# Mutating a minibinder against NiaR

The target is the probable transcription repressor NiaR from Thermotoga maritima.

Target sequence: MHMKTVRQERLKSIVRILERSKEPVSGAQLAEELSVSRQVIVQDIAYLRSLGYNIVATPRGYVLAGGKSGVSRLVAVKHAPEEIKEELLCVVRNGGRIVDVIVEHPVYGEIRGIIDVSSEEEVLKFVNLMEMAKTEPLLTLSGGVHLHTIEAPDEETMERIMRELKKKGFLIEEG

Starting binder sequence: MSRKERLERLMEREFGEAFREVMRKAEEQGGEMDPELRREYNKLAGAILYNAIWDPEILDEIFEQ

Folding the sequences together gives this model.
């Protein structure tokens, strides 16, 4: 089992737990559910916050803010490079914003690029920039696996985005 | 050479005038970028980094040494 895969699954689990909970979730509870130390949870929360997750620490635990102020989610995807345009259009056409791209490198660690597109026009311009900078097809890092931080105005919109990404086969499902 | 400087060399190589225009406007603003100009800069950098998923040698140019 590769270390980066274990952490990626844990981060997804933290977000899922916080998203489904109507009440704050304590660090001790997260640590127990995920079989890690509280220090690991603190580090994971700080990392999720640095990715743009609006996680609020309260005296009773962590809350992932959502609803009328908008929601965000860290989404794992896999696809060929020829499918980038379709992926990005899928998100923005369904009301989302793509904040960034994140990939784990075996030597350099986590690498994050800002994208910040929320309309079809912006996606097409961004894809054109990628085409201008594109070289020959080469080895694929992590088999084409990468993460996006996606923002949406509400949970209904986010769930629609997720359904469409799954329908097109881009989504990496949890086991 | 810093990671930022290496990335900016790639941005100039791949985008040419578009990148130089961003940097020229930044100089006109006293070296700091307003949010709109920073957004343009970030998209150029992001395009290079996104391509690295399918061309990992790009990352060696930025992060090695």
């Amino acid at each position: 089992m590769h270390m980066k895969t274990v952490r990626q699954e844990r981060l997804k689990s933290i977000v899922r737990i916080l998203e489904r909970s109507k009440e704050p979730v304590s660090g001790a509870q997260l640590a127990e559910e995920l079989s890690v130390s509280r220090q690991v949870i603190v580090q994971d929360i700080a990392y999720l916050r640095s990715l743009g997750y609006n996680i609020v620490a309260t005296p009773r635990g962590y809350v992932l803010a959502g609803g009328k102020s908008g929601v965000s989610r860290l989404v794992a995807v896999k696809h060929a490079p020829e499918e980038i345009k379709e992926e990005l259009l899928c998100v923005v056409r369904n009301g989302g914003r793509i904040v960034d791209v994140i990939v784990e490198h075996p030597v350099y660690g986590e690498i994050r690029g800002i994208i910040d597109v929320s309309s079809e026009e912006e996606v097409l311009k961004f894809v054109n920039l990628m085409e201008m900078a594109k070289t020959e097809p080469l080895l694929t890092l992590s088999g084409g696996v990468h993460l996006h931080t996606i923002e949406a105005p509400d949970e209904e919109t986010m769930e629609r985005i997720m359904r469409e990404l799954k329908k097109k086969g881009f989504l990496i499902e949890e086991g | 050479m810093s990671r930022k400087e290496r990335l900016e060399r790639l941005m100039e190589r791949e985008f040419g005038e578009a990148f130089r225009e961003v940097m020229r406007k930044a100089e006109e603003q006293g070296g700091e970028m307003d949010p709109e100009l920073r957004r343009e800069y970030n998209k150029l950098a992001g395009a290079i980094l996104y391509n690295a998923i399918w061309d990992p040698e790009i990352l060696d140019e930025i992060f090695e040494q």

All structures and binding outcomes here are computed predictions, and none has been measured.

## N42I

The binder's Asn42, on helix 3, rests against the target's Ile114. Changing it to isoleucine is predicted to be detrimental to binding relative to the starting design, which remains the parent. Ile42 meets the same target residue and finds no new partner. Pairing two isoleucines looks reasonable, and the local contacts do not explain the loss.

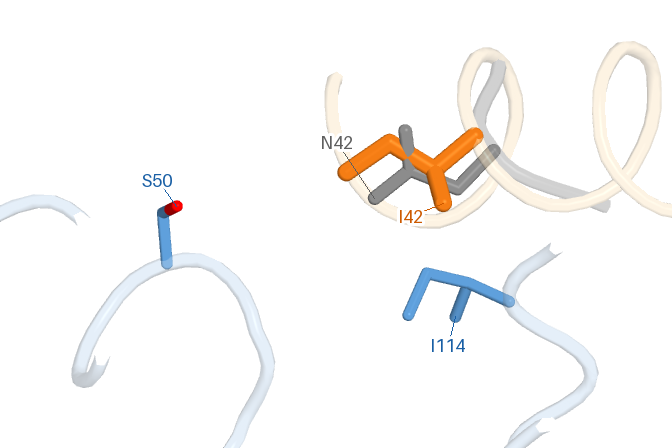
N42I beside the target's Ser50 and Ile114, with the old side chain gray, the new one orange and target residues blue. Dashes in these pictures mark polar contacts in a single prediction; the description keeps to bonds found in a majority of the models.

## W54L

This candidate puts leucine in place of the binder's Trp54, which ends helix 3 and lies against the target's His79, Ala80, Pro81, Ile84, Thr140 and His146. Our model estimates that the mutation greatly diminishes binding, and it is dropped.

Leu54 keeps only the packing with Pro81, adding a backbone hydrogen bond to Thr140, and the binder's neighboring Ile53 loses much of its hold. Leucine is probably too small to cover the surface that the indole spans.

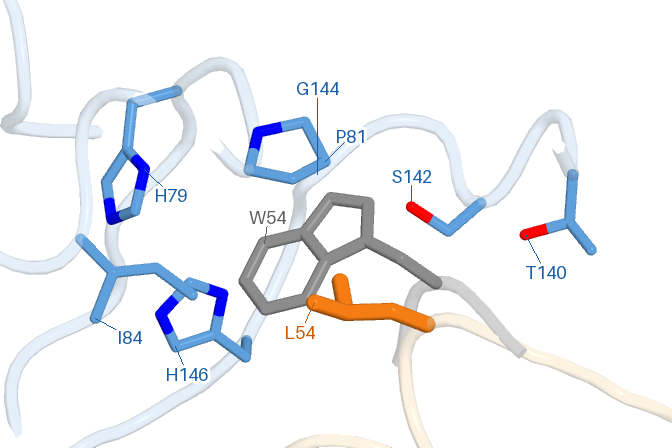
W54L among the target's His79, Pro81, Ile84, Thr140 and His146.

## K43H and N51M

On binder helix 3, Lys43 becomes histidine and Asn51 becomes methionine. The lysine touches the target's Phe126 and hydrogen-bonds to its Asp116 backbone, while the asparagine bonds to its Met130 backbone. With both mutations, the binder is expected to bind much as before, so the parent stays.

His43 keeps Phe126 and bonds to the target backbone at Ile115 and Asp116. Met51 trades its hydrogen bond for packing against the target's Met130 and Lys134. These may simply be even exchanges.

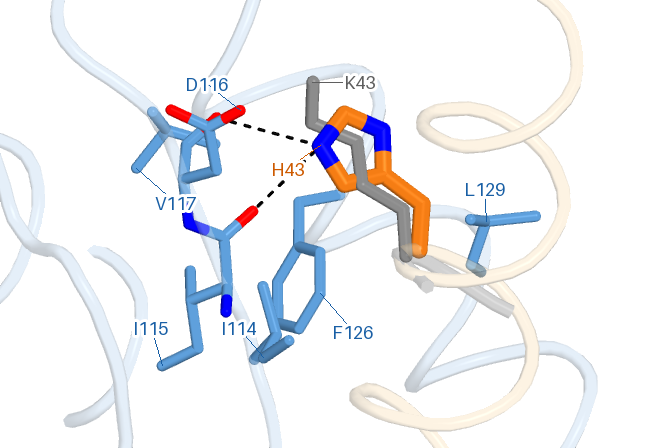
K43H with the target's Ile115, Asp116 and Phe126.

## R39N

The binder's Arg39, on helix 3, forms salt bridges with the target's Asp116 and Glu122 and hydrogen-bonds to the Asp116 backbone. Replacing it with asparagine is predicted to be slightly beneficial for binding, and this candidate becomes the parent.

Asn39 hardly reaches Asp116, while the binder's Pro35 now meets the target's Ser50. The contacts offer no clear reason for the gain, though the salt bridges may barely repay the cost of shedding water.

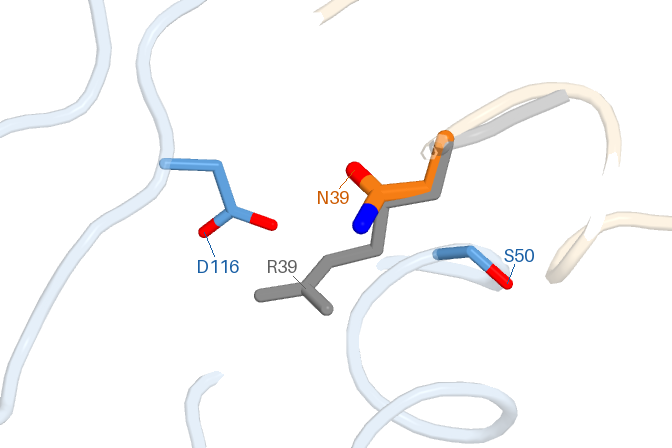
R39N near the target's Ser50 and Asp116, with the old binder laid onto the new pose.

## N39R, K43H, L49I and I53A

Four mutations come together on binder helix 3. Asn39, grazing the target's Asp116, returns to arginine, and Lys43, against the target's Ile115, Asp116 and Phe126, becomes histidine. Leu49, on the target's Gly113, becomes isoleucine, and Ile53, against the target's Val103, Gly144 and His146, becomes alanine. Our model estimates that the set boosts binding, and all four pass into the new parent.

Arg39 recovers its salt bridges, His43 bonds to the target's Ile115 backbone, and Ile49 extends to the target's Ile111 and Arg112. At Ala53, the backbone hydrogen bond moves from the target's Leu141 to Gly144. A smaller residue may let the helix settle differently, but no single mutation can take the credit.

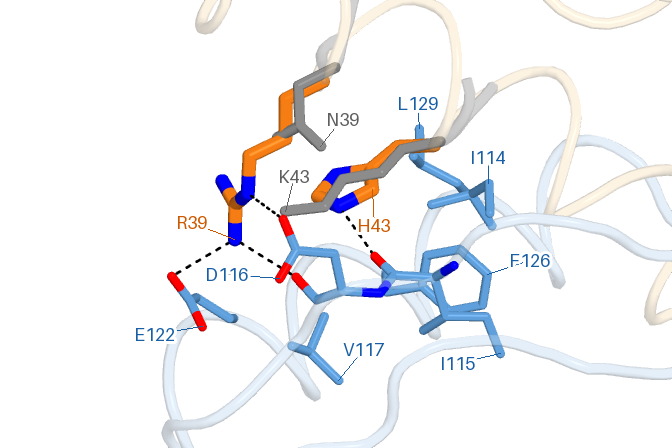
K43H and N39R with the target's Ile115, Asp116, Glu122 and Phe126.

## R39K and I49W

Here lysine replaces the binder's Arg39, paired with the target's Asp116 and Glu122, and tryptophan replaces Ile49, which lies along the target's Ile111, Arg112 and Gly113. With these changes, the binder is predicted to bind less avidly, and neither is kept.

Lys39 retains the salt bridges but loses the backbone hydrogen bond, and Trp49 lets go of Arg112. The binder's Glu57 also comes close to the target's like-charged Glu136. The indole may fit poorly against the strand, although the lysine could share the blame.

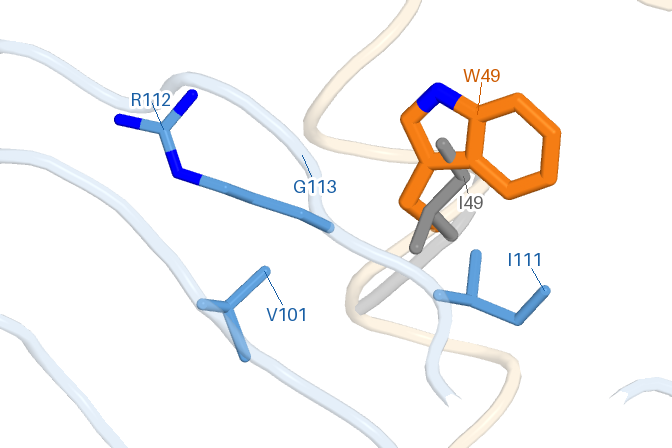
I49W against the target's Val101, Ile111, Arg112 and Gly113.

## H43V and E64M

The binder's His43, which bonds to the target's Ile115 backbone and leans on its Phe126, becomes valine. Glu64, in the binder's tail and just brushing the target's Tyr108, becomes methionine. The pair is expected to be neutral for binding, and the parent is unchanged.

Val43 keeps Phe126 without the hydrogen bond, and Met64 stays peripheral. This suggests that the histidine's bond is dispensable.

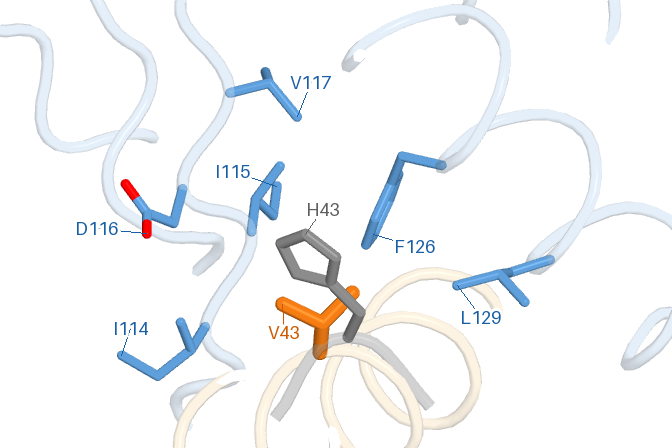
H43V near the target's Ile115, Asp116 and Phe126.

## N51M

Methionine now replaces the binder's Asn51 alone, where the amide hydrogen-bonds to the target's Met130 backbone. Our model estimates essentially no change in binding, so Asn51 stays. Met51 lies against the target's Ala133 and Leu139, and this nonpolar contact plausibly offsets the lost bond.

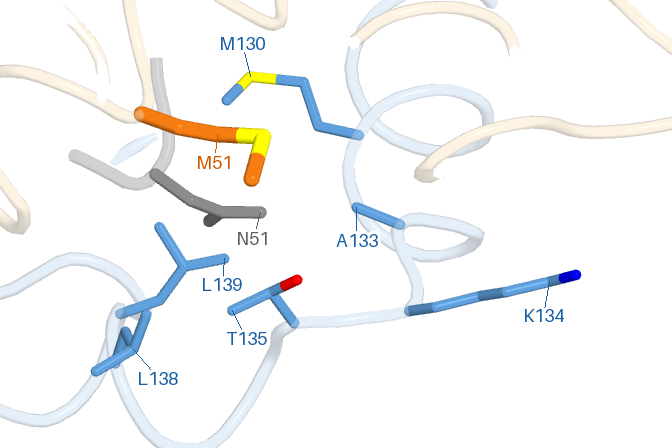
N51M among the target's Met130, Ala133, Lys134 and Leu139.

## A47F

The binder's Ala47 points from helix 3 toward Phe126, Leu129 and Met130 on a target helix. Phenylalanine here is predicted to be detrimental to binding relative to the parent, and it is not adopted.

The ring finds only the same partners, while the binder's Tyr50 loses contact with the target's Ile115 and Met130. The extra bulk probably disturbs the packing a turn along the helix.

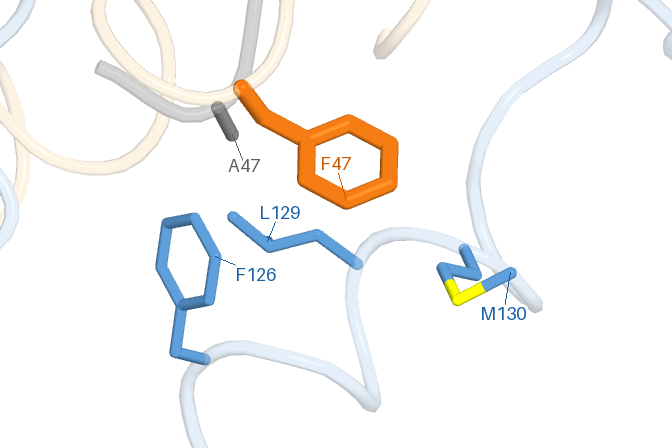
A47F facing the target's Phe126, Leu129 and Met130.

## F15W, I49T, Y50F and E64L

The binder's Phe15, on helix 1 against the target's Leu129, Met132 and Ala133, becomes tryptophan. Its strand-facing Ile49 becomes threonine, and its peripheral Glu64 becomes leucine. Phenylalanine replaces its Tyr50, which sits in a largely hydrophobic pocket and hydrogen-bonds to the target's Glu87, His146 and His148. This candidate is expected to bind less avidly than the parent, and it is set aside.

Phe50 retains most of the packing but none of the hydrogen bonds. Trp15 loses Leu129, and Thr49 exchanges the target's Arg112 for Val101. Leaving the pocket's polar groups without the hydroxyl is a plausible cost, though it is not isolated here.

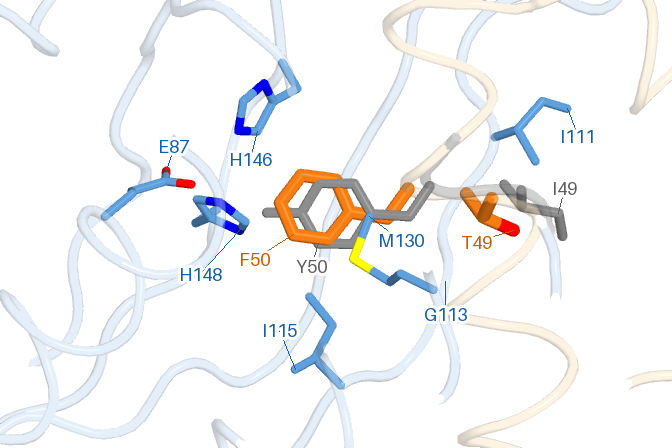
Y50F and I49T with the target's Glu87, Ile111, Gly113, His146 and His148.

## L44D

Aspartate replaces the binder's Leu44, a helix 3 residue resting on the target's Leu129. Our model estimates that this diminishes binding, so the leucine stays. Asp44 scarcely reaches Leu129, and a short, charged side chain is presumably a poor match for that nonpolar surface.

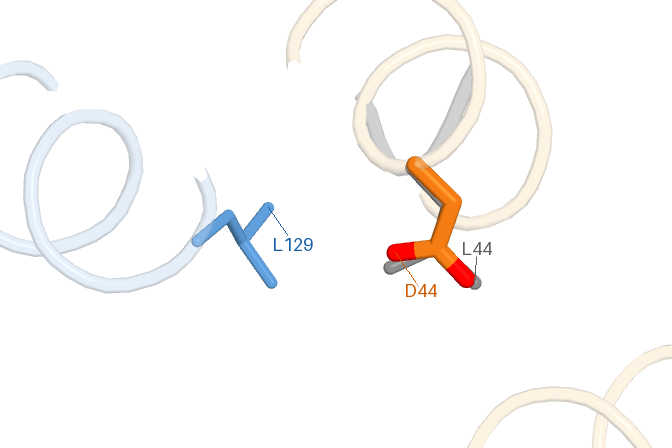
L44D beside the target's Leu129.

## E14Y and G46A

The binder's Glu14, on helix 1 against the target's Ala133, becomes tyrosine. Its Gly46, on helix 3 and only grazing the target's Val101, Gly113, Ile114 and Phe126, becomes alanine. With this pair, the binder is predicted to bind slightly more avidly, and it becomes the parent.

Tyr14 reaches the target's Thr135 as well as Ala133, and Ala46 settles against Gly113 and Phe126. The methyl may fill a small gap and steady the helix, but either mutation could account for the gain.

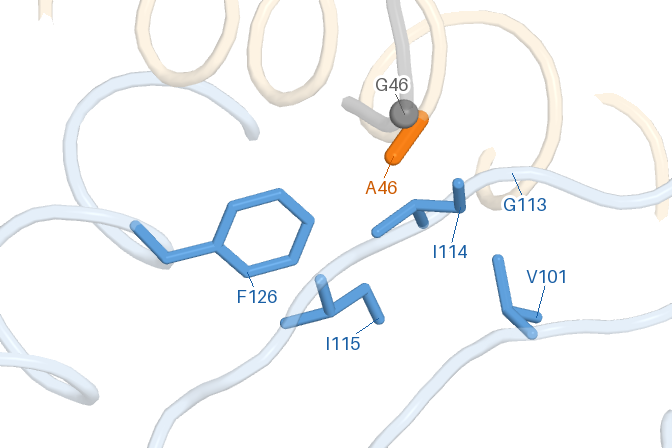
G46A among the target's Val101, Gly113, Ile114 and Phe126.

## A47W and L59Q

Tryptophan replaces the binder's Ala47, now against the target's Leu129 and Met130, and glutamine replaces Leu59, on helix 4 against the target's His105. Together they are expected to be detrimental to binding, and the parent stands.

Trp47 adds the target's Ile84 and Val127 and bonds to its Phe126 backbone, while Gln59 keeps His105. However, the binder's Tyr14 and Phe15 both lose packing. Crowding at position 47 would agree with A47F, although Gln59 may contribute.

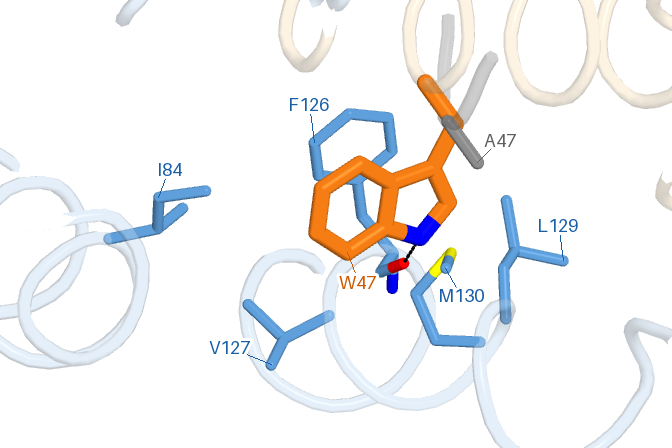
A47W with the target's Ile84, Phe126, Val127, Leu129 and Met130.

## L59T and F63T

Threonine replaces two residues on binder helix 4: Leu59, on the target's His105, and Phe63, which spreads over the target's His105 and Tyr108 through Ile111. Our model estimates that binding weakens, so neither is retained.

Thr59 still meets His105, but Thr63 touches only Tyr108. Losing the ring's broad coverage seems the likelier cause, though two threonines could also destabilize the helix.

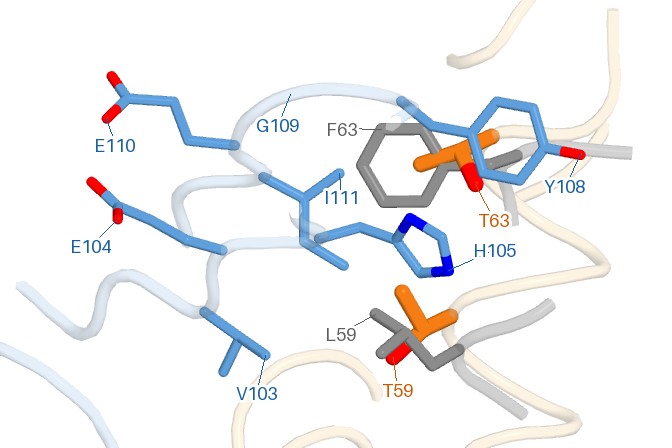
F63T and L59T beside the target's His105, Tyr108, Gly109, Glu110 and Ile111.

## E14Y, K43H, G46A, L49I and I53A together

The best design is the candidate that adds E14Y and G46A to the inherited K43H, L49I and I53A, with arginine again at position 39. It is predicted to bind far better than the starting design, and its interface is modelled with confidence.

Final binder sequence: MSRKERLERLMERYFGEAFREVMRKAEEQGGEMDPELRREYNHLAAAIIYNAAWDPEILDEIFEQ

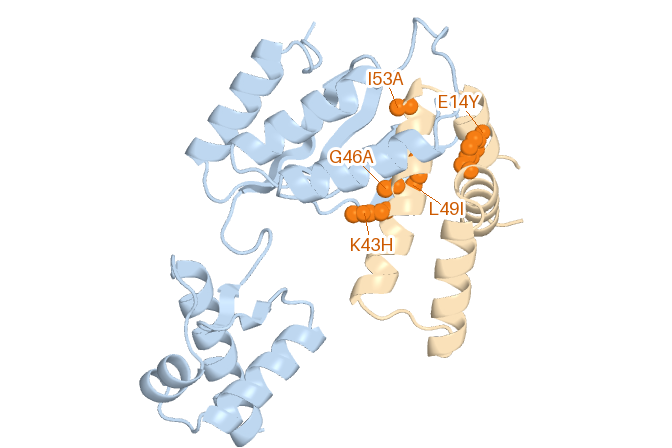
The final complex, with the target pale blue, the binder pale orange and side chains that differ from the start as orange spheres.

## What NiaR wants from a binder

The predictions favor an interface built on binder helix 3. Trp54 has the clearest support, covering the target surface around Pro81, Ile84 and His146. Tyr50 appears to suit a pocket that offers both hydrophobic packing and partners for a hydroxyl. Around these aromatics, the predictions prefer hydrophobic Leu44, small Ala47, and asparagine over isoleucine at 42. The binder's Ala46, Ile49 and Ala53 belong to favorable combinations, though none is tested alone.

On the flanks, the favored design places Tyr14 and Phe15 near the target's Ala133, and Phe63 over the target's Tyr108 loop, again on evidence from grouped mutations. Binder positions 43, 51 and 64 look tolerant, and the salt bridges at 39 appear optional. The predictions argue against shrinking Trp54, putting aspartate at 44 or adding a bulky ring at 47, and more tentatively against tryptophan at 49 or removing the Tyr50 hydroxyl or the Phe63 ring.